Client: My target is a DUF6894 domain-containing protein from Methylobacterium sp. R2-1: MPRFFFHLRTPDGFDQDDVGLDLAGVECAYLEAYAAVPAISADLLREKANPYRHTLEIMDASGNLLMELPFSEVLEERRQPSPPDQRRRWHEAQAEMERTACLIADVQAEQAALRATLAETKRLLAEARKATGRT

The starting binder is this nanobody: QVQLQESGGGLVQAGGSLRLSCAASGSNSSFRYPGWYRQAPGKEREFVAAIRPFRGPYYADSVKGRFTISRDNAKNTVYLQMNSLKPEDTAVYYCAVSLRLSADYLYWGQGTQVTVSS

The predicted pose of the binder on its target:
């Protein structure tokens, strides 16, 4: 899975994400960042910082900037509910479907990692059996 | 799936220090949002400290200046250095982690007892 990095642009500078997340694609990275803004905003408010002055920058492993997500854009969308319309309902449904697809991809990646671990374990056991003269 | 194992708890006199460790095991061990929580008998579980993906650590007011959270990404291990311990710090300490950018879907350890005697 490709790895995406979620850097935080702040009024005081730039907080780098040194770890990143393995996600199925840029759409999953966008949804992850969008979902994280309220939690990060709560942390900022506890530190008496203004979330509206912050931006998430989504980069790939090569350092290419893929997307910017200003907190103001996310927080304004959540603060100003308009009457439901067909486009907004479609966006909400699409976001949920993509979130579900991202979760499925994460489970599949964990299953693949487990299979790799089991295969290595079987290989080591087979080598131990050869060392004892059993196959 | 992620399995978390805490260690380093025990009995210590007030003013003493302890270092808790939380090691991930299993097929996926990368940490994204590690933290420590605690629960004293008869109380609700409360937040202690966490590391965010792109900001420095943050702490509950009751432990600021005394506790330090850190991590070693190469070992997939998170630490809580607890200094100047008080009897009020007595609790079961739980490691928690999200594999996501946010603190959603936390995975929890079994807990380790910390007892601070006067």
């Amino acid at each position: 899975m490709p790895r995406f990095f979620f850097h935080l642009r702040t009024p005081d500078g730039f907080d780098q994400d040194d770890v990143g997340l393995d996600l199925a694609g840029v759409e999953c990275a966008y949804l992850e960042a969008y979902a994280a803004v309220p939690a990060i905003s709560a942390d900022l408010l506890r530190e008496k910082a203004n979330p509206y002055r912050h931006t998430l920058e989504i980069m790939d492993a090569s350092g290419n900037l893929l997307m910017e997500l200003p907190f103001s854009e996310v927080l304004e969308e959540r603060r100003q509910p308009s009457p439901p319309d067909q486009r907004r309902r479609w966006h909400e449904a699409q976001a949920e479907m993509e979130r579900t697809a991202c979760l499925i991809a994460d489970v599949q990646a964990e299953q693949a990692a487990l299979r790799a671990t089991l295969a290595e374990t079987k290989r080591l056991l087979a080598e131990a059996r050869k060392a004892t003269g059993r196959t | 799936q992620v399995q978390l194992q805490e260690s380093g708890g025990g009995l210590v006199q007030a003013g003493g220090s302890l270092r808790l460790s939380c090691a991930a095991s299993g097929s996926n061990s990368s940490f994204r949002y590690p933290g420590w929580y605690r629960q004293a008998p008869g109380k609700e579980r409360e937040f202690v400290a966490a590391i965010r993906p792109f900001r420095g650590p943050y702490y509950a007011d009751s432990v600021k200046g005394r506790f330090t959270i850190s991590r070693d990404n190469a070992k997939n291990t998170v630490y809580l250095q607890m200094n100047s311990l008080k009897p009020e710090d007595t609790a079961v300490y739980y490691c928690a982690v999200s594999l996501r950018l946010s603190a959603d879907y936390l995975y929890w350890g079994q807990g380790t007892q910390v007892t601070v005697s006067s």

How does it sit?

Consultant: The structures and binding effects here are computed, and only experiments could confirm them. Numbering runs sequentially along each chain, without an antibody scheme.

In CDR1, the binder's Arg32 lies against target Val19 and Leu21, near the like-charged target Arg3. In CDR2, Phe54 nestles among target Phe6, Leu8, Ile40 and Leu56, while the binder's Arg52 and Arg55 form salt bridges with target Glu47. In CDR3, Arg100 pairs with target Glu32, and the binder's Leu101 and Ser102 rest on target Ala36.

Client: The first round puts asparagine in place of Ser30 and glycine in place of Ala103. Neither original residue steadily touches the target.

Consultant: This outperforms the start in silico and becomes the parent, the design that further swaps build on. Asn30 hydrogen-bonds to target Arg3 and the backbone of target Asp22, while Gly103 makes no steady contact. Asparagine's longer reach may help, though the two swaps aren't separated.

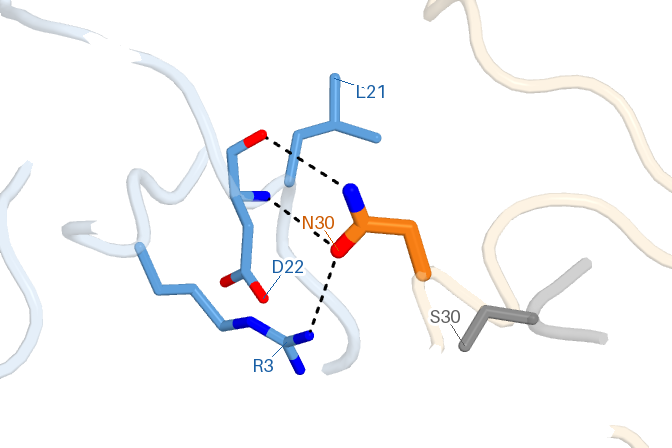
Asparagine (orange) in place of Ser30 (gray), with target Arg3, Leu21 and Asp22 in blue. Throughout, dashed lines are the polar contacts of just the one model drawn; some don't hold up in repeat predictions, and the text doesn't count them.

Client: What about histidine in place of Pro53, tryptophan in place of Phe54 and isoleucine in place of Leu101? The originals touch target Asp17, the hydrophobic patch around Leu8, and Phe6, Glu32 and Ala36, respectively.

Consultant: The trio underperforms the parent in silico. His53 hydrogen-bonds to target Asp17, Trp54 bonds to target Phe6's backbone, and Ile101 keeps leucine's contacts. These don't explain the drop, though losing proline's rigidity might.

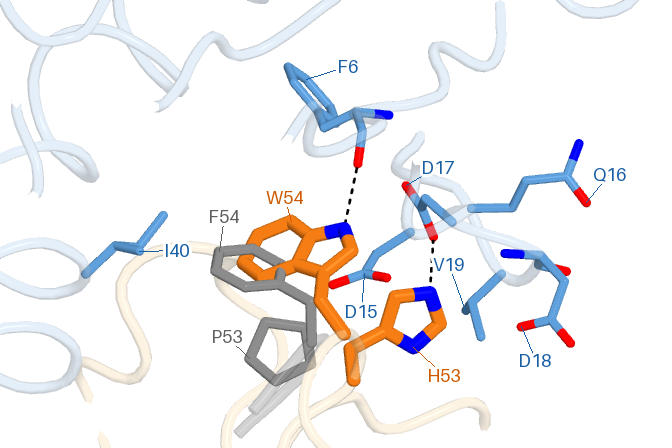
Tryptophan in place of Phe54 and histidine in place of Pro53, near target Phe6, Asp17 and Val19.

Client: And tyrosine in place of Asn30, which bonds to target Arg3 and Asp22, with valine in place of Arg55, a partner of target Glu47?

Consultant: That comes out about level in silico, so the parent stays. The pose shifts, position 30 loses its hydrogen bonds, and Val55 lies against target Asp43, Leu44 and Glu47. New contacts from the binder's Arg52 and Tyr58 may offset the losses.

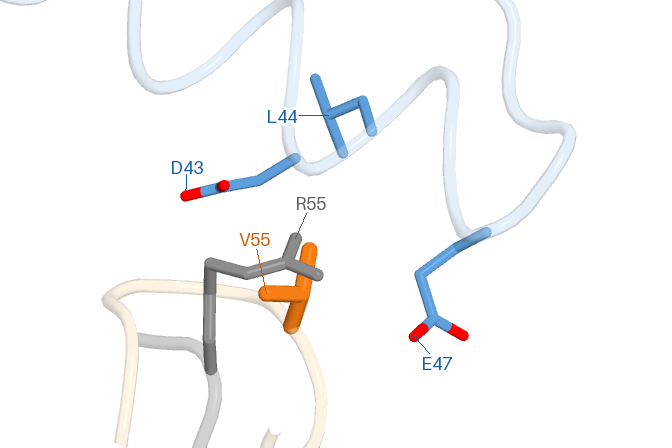
Valine in place of Arg55, beside target Asp43, Leu44 and Glu47.

Client: Next is tyrosine in place of Arg32, currently against target Leu21, and tryptophan in place of Phe54 on the hydrophobic patch.

Consultant: In silico it outperforms the parent by a wide margin, and both swaps carry forward. Tyr32 spreads along the target loop from Val19 to Leu21, hydrogen-bonding to its Asp17 and Gly20 backbone. Trp54 adds a bond to target Phe6's backbone. A ring with a polar tip plausibly suits that loop's mix of greasy and acidic groups, but the gain belongs to the pair.

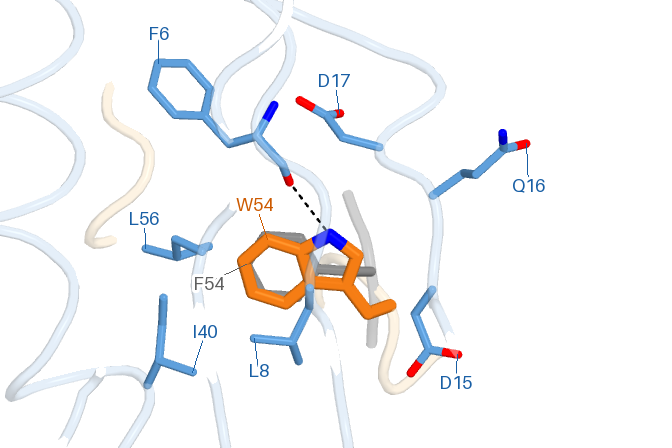
Tryptophan in place of Phe54, among target Phe6, Leu8, Ile40 and Leu56.

Client: Suppose we put valine in place of Trp54 on that patch, and isoleucine in place of Arg55, which meets target Leu44 and Glu47?

Consultant: The variant underperforms in silico. Val54 reaches target Leu8, Ile40 and Leu44 but misses Phe6, Asp15 and Leu56, and both salt bridges to target Glu47 disappear. Either loss could matter.

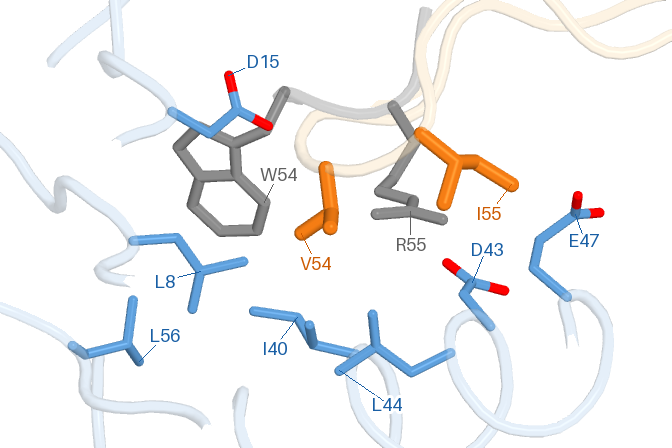
Valine in place of Trp54 and isoleucine in place of Arg55, near target Leu8, Ile40 and Glu47.

Client: How about histidine in place of that same Arg55, with proline in place of Ser102, which rests on target Ala36?

Consultant: It underperforms heavily in silico. The pose moves, His55 only grazes the target, and Pro102 has no lasting contact. Since an earlier variant loses Arg55 without a net cost, I suspect proline strains CDR3, but that is unproven.

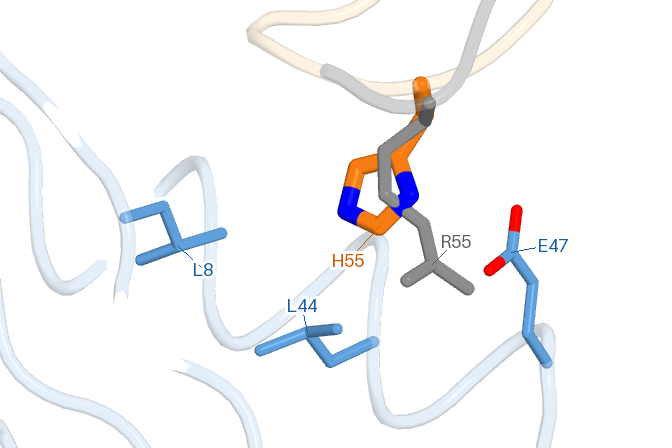
Histidine in place of Arg55, with target Leu8, Leu44 and Glu47.

Client: Take isoleucine in place of Phe31, which brushes target Val19, and phenylalanine in place of Trp54, which covers the patch and bonds to target Phe6.

Consultant: The result roughly matches the parent in silico and isn't kept. Ile31 stays peripheral, and Phe54 covers most of the patch without the hydrogen bond. The binder's Arg52 also loses its salt bridge. Apparently either aromatic ring can serve at 54.

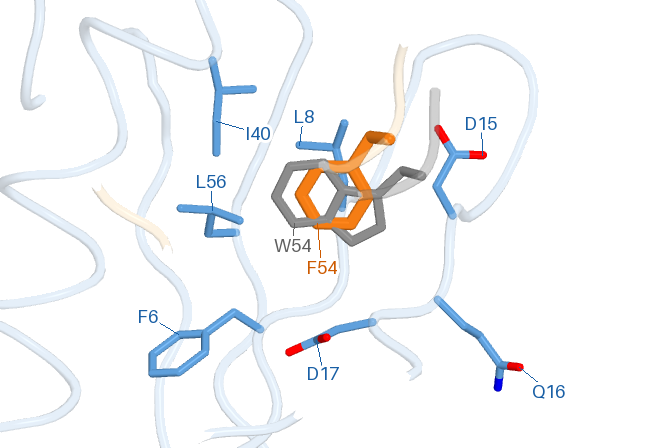
Phenylalanine in place of Trp54, among target Phe6, Leu8, Ile40 and Leu56.

Client: What of serine in place of Asn30 and phenylalanine in place of Tyr32? Both originals bond to target Gly20's backbone, and the tyrosine also to target Asp17.

Consultant: Together they underperform in silico. Ser30 still bonds to target Gly20 and adds target Arg3, but Phe32 only leans on target Val19 and Leu21, with no hydrogen bonds. The missing hydroxyl is a plausible cause.

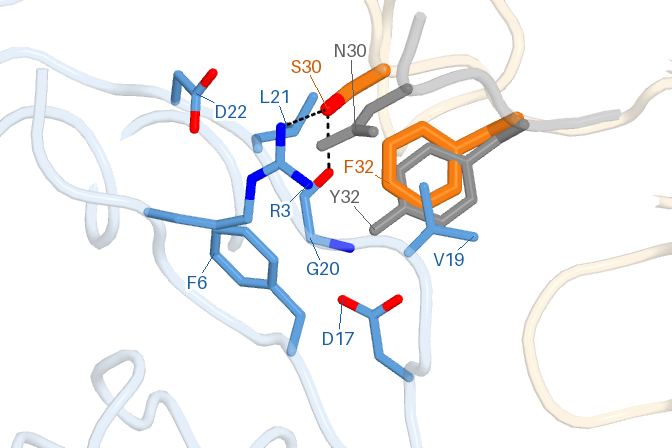
Phenylalanine in place of Tyr32 and serine in place of Asn30, near target Arg3, Asp17 and Gly20.

Client: In CDR3, consider asparagine in place of Leu99 and phenylalanine in place of Leu101. The first leucine skims target Leu21 and Glu32, and the second fits against target Phe6, Glu32 and Ala36.

Consultant: This round underperforms severely in silico. No reliable pose emerges, so there are no new contacts to read. The ring may crowd the target helix, or asparagine may unsettle the binder's loop.

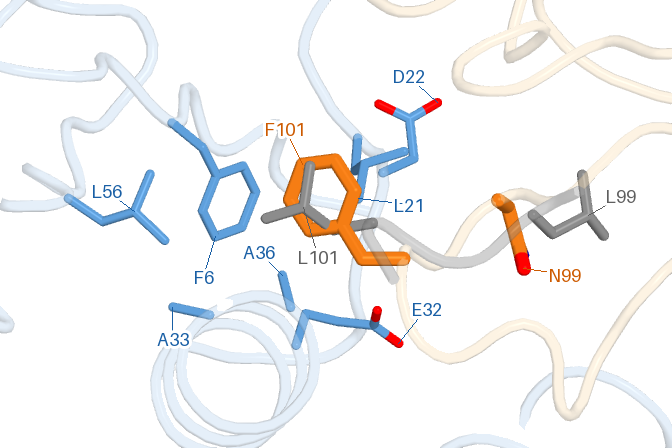
Phenylalanine in place of Leu101 and asparagine in place of Leu99, with target Phe6, Leu21, Glu32 and Ala36.

Client: Now comes phenylalanine in place of Trp54 on the patch, plus valine in place of Tyr58 and glycine in place of Tyr105. Neither tyrosine has a steady target contact.

Consultant: The combination outperforms the parent in silico and replaces it. Phe54 lacks tryptophan's hydrogen bond but keeps its neighbors and adds target His7 and Asp17. Val58 and Gly105 stay off the interface. Phenylalanine brought no evident gain earlier, so the other swaps may help indirectly, perhaps by changing how the loops settle.

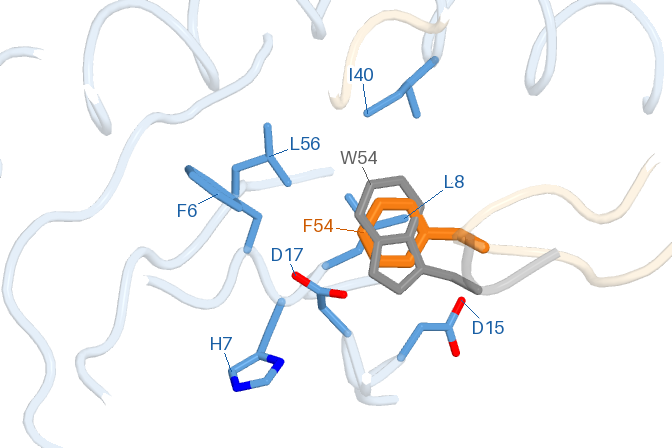
Phenylalanine in place of Trp54, with target Phe6, His7, Leu8 and Asp17.

Client: What happens with phenylalanine in place of both Asn30 and Tyr32? The asparagine now bonds to the target backbone at Val19 and Gly20, and the tyrosine to target Asp17 and Gly20.

Consultant: In silico, that underperforms the new parent by a long way. Phe30 touches target Val19 and Phe32 touches target Leu21, but those hydrogen bonds all vanish. Greasy contact alone seems insufficient on this loop.

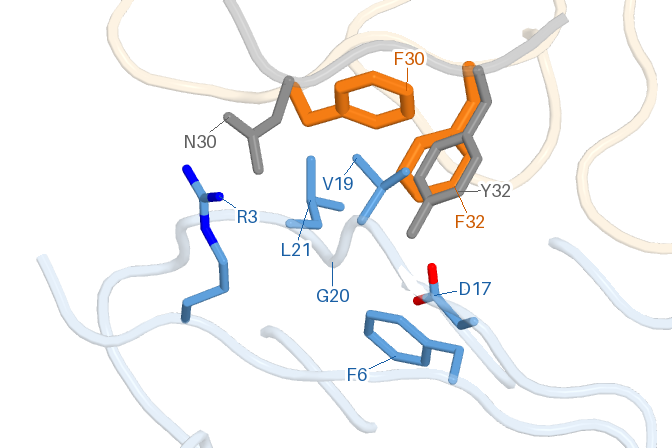
Phenylalanine in place of both Tyr32 and Asn30, beside target Asp17, Val19, Gly20 and Leu21.

Client: And tryptophan in place of Asn30, glutamate in place of Phe54 and valine in place of Leu99? Those currently meet the target's loop backbone, its hydrophobic patch and, faintly, its Leu21 and Glu32.

Consultant: The set underperforms sharply in silico and yields no trustworthy pose. Burying a negative charge near target Asp15 and Asp17 would probably be costly, though any of the swaps could contribute.

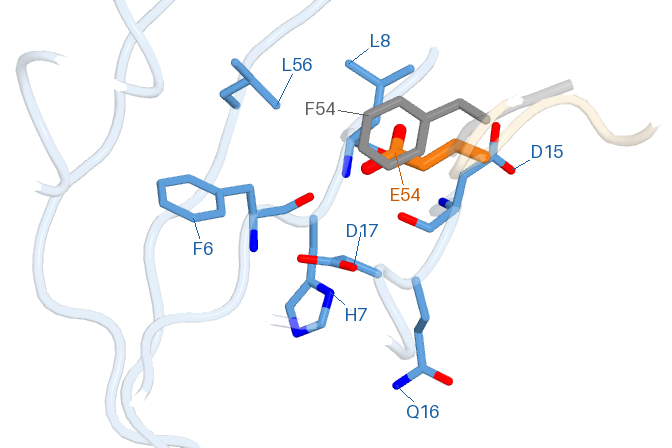
Glutamate in place of Phe54, laid onto the parent's pose, near target Leu8, Asp15 and Asp17.

Client: How does arginine in place of Phe54 on the patch fare, with glutamate in place of Ser102, the neighbor of target Ala36?

Consultant: It greatly underperforms in silico, again without a dependable pose. Both swaps bring charge to largely nonpolar surfaces, which may not repay the cost of shedding water.

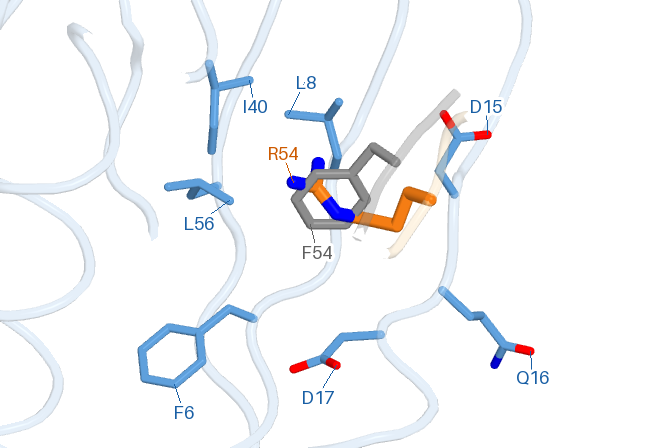
Arginine in place of Phe54, laid onto the parent's pose, among target Phe6, Leu8, Ile40 and Leu56.

Client: Consider arginine in place of Tyr32, which bonds to target Asp17 and Gly20, and isoleucine in place of Leu99, at the interface's fringe.

Consultant: The pair underperforms in silico by a large margin. Arg32 forms a salt bridge with target Asp17 but lacks the bond to target Gly20, and the binder's Asn30 loses its bond to target Val19. Ile99 remains marginal. Charge pairing seemingly cannot replace the fit to the target backbone.

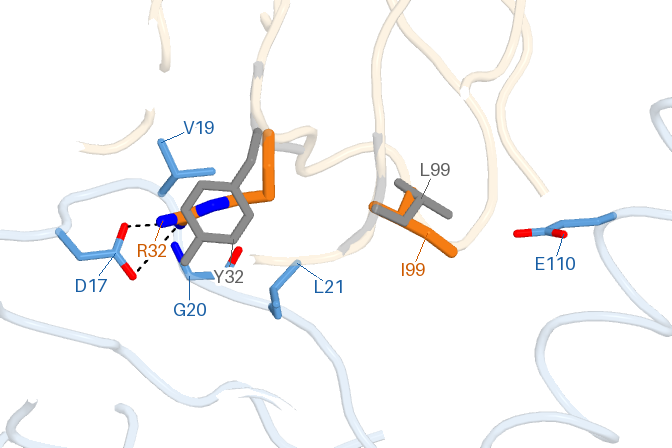
Arginine in place of Tyr32 and isoleucine in place of Leu99, with the parent laid onto the new pose, near target Asp17, Val19 and Leu21.

Client: What about leucine in place of Tyr32, proline in place of Arg52 and glutamine in place of Arg100? The tyrosine holds the target loop, and the arginines pair with target Glu47 and Glu32.

Consultant: That underperforms drastically in silico, leaving no credible pose. Losing the hydroxyl and both charges could weaken three regions at once, and proline might distort CDR2.

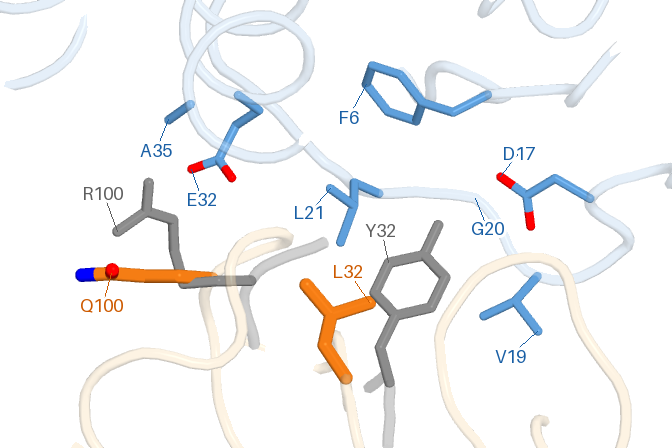
Leucine in place of Tyr32 and glutamine in place of Arg100, with target Asp17, Gly20 and Glu32.

Client: Which design comes out best overall?

Consultant: The parent from round ten, which far outperforms the start in silico and has a confidently predicted interface. It carries Asn30, Tyr32, Val58, Gly103 and Gly105, with position 54 back at phenylalanine.

Its sequence is: QVQLQESGGGLVQAGGSLRLSCAASGSNSNFYYPGWYRQAPGKEREFVAAIRPFRGPVYADSVKGRFTISRDNAKNTVYLQMNSLKPEDTAVYYCAVSLRLSGDGLYWGQGTQVTVSS

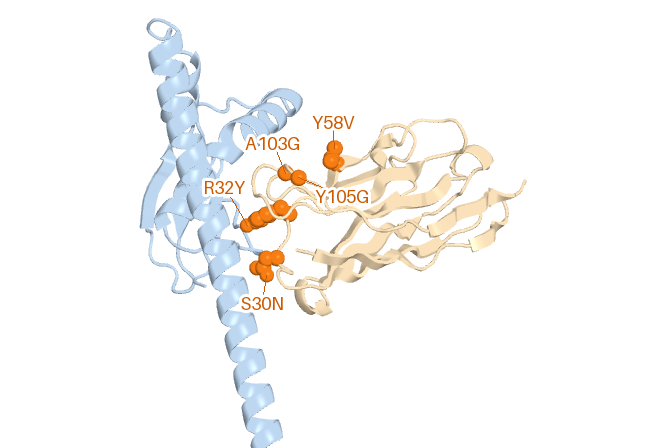
The final complex, with the target pale blue, the binder pale orange and side chains that differ from the start as orange spheres.

Client: So what does this target want from a binder?

Consultant: Every round combines swaps, so single-position lessons are inferences. Along the target loop from Asp17 to Leu21, the predictions favor hydrogen bonding: a small polar residue such as asparagine at binder position 30, and tyrosine at 32, offering both ring and hydroxyl. On the patch formed by target Phe6, Leu8, Ile40 and Leu56, they favor an aromatic at binder position 54, either phenylalanine or tryptophan.

The best design also keeps Arg52 and Arg55 facing target Glu47, although each salt bridge is lost in a variant that holds level. Its Arg100 pairs with target Glu32, while its Leu101 and small Ser102 fit against target Ala36.

The predictions disfavor variants that put charge or a small side chain at binder position 54, strip the hydrogen bonds from 30 and 32, or bring a bulky ring to 101 or proline or glutamate to 102.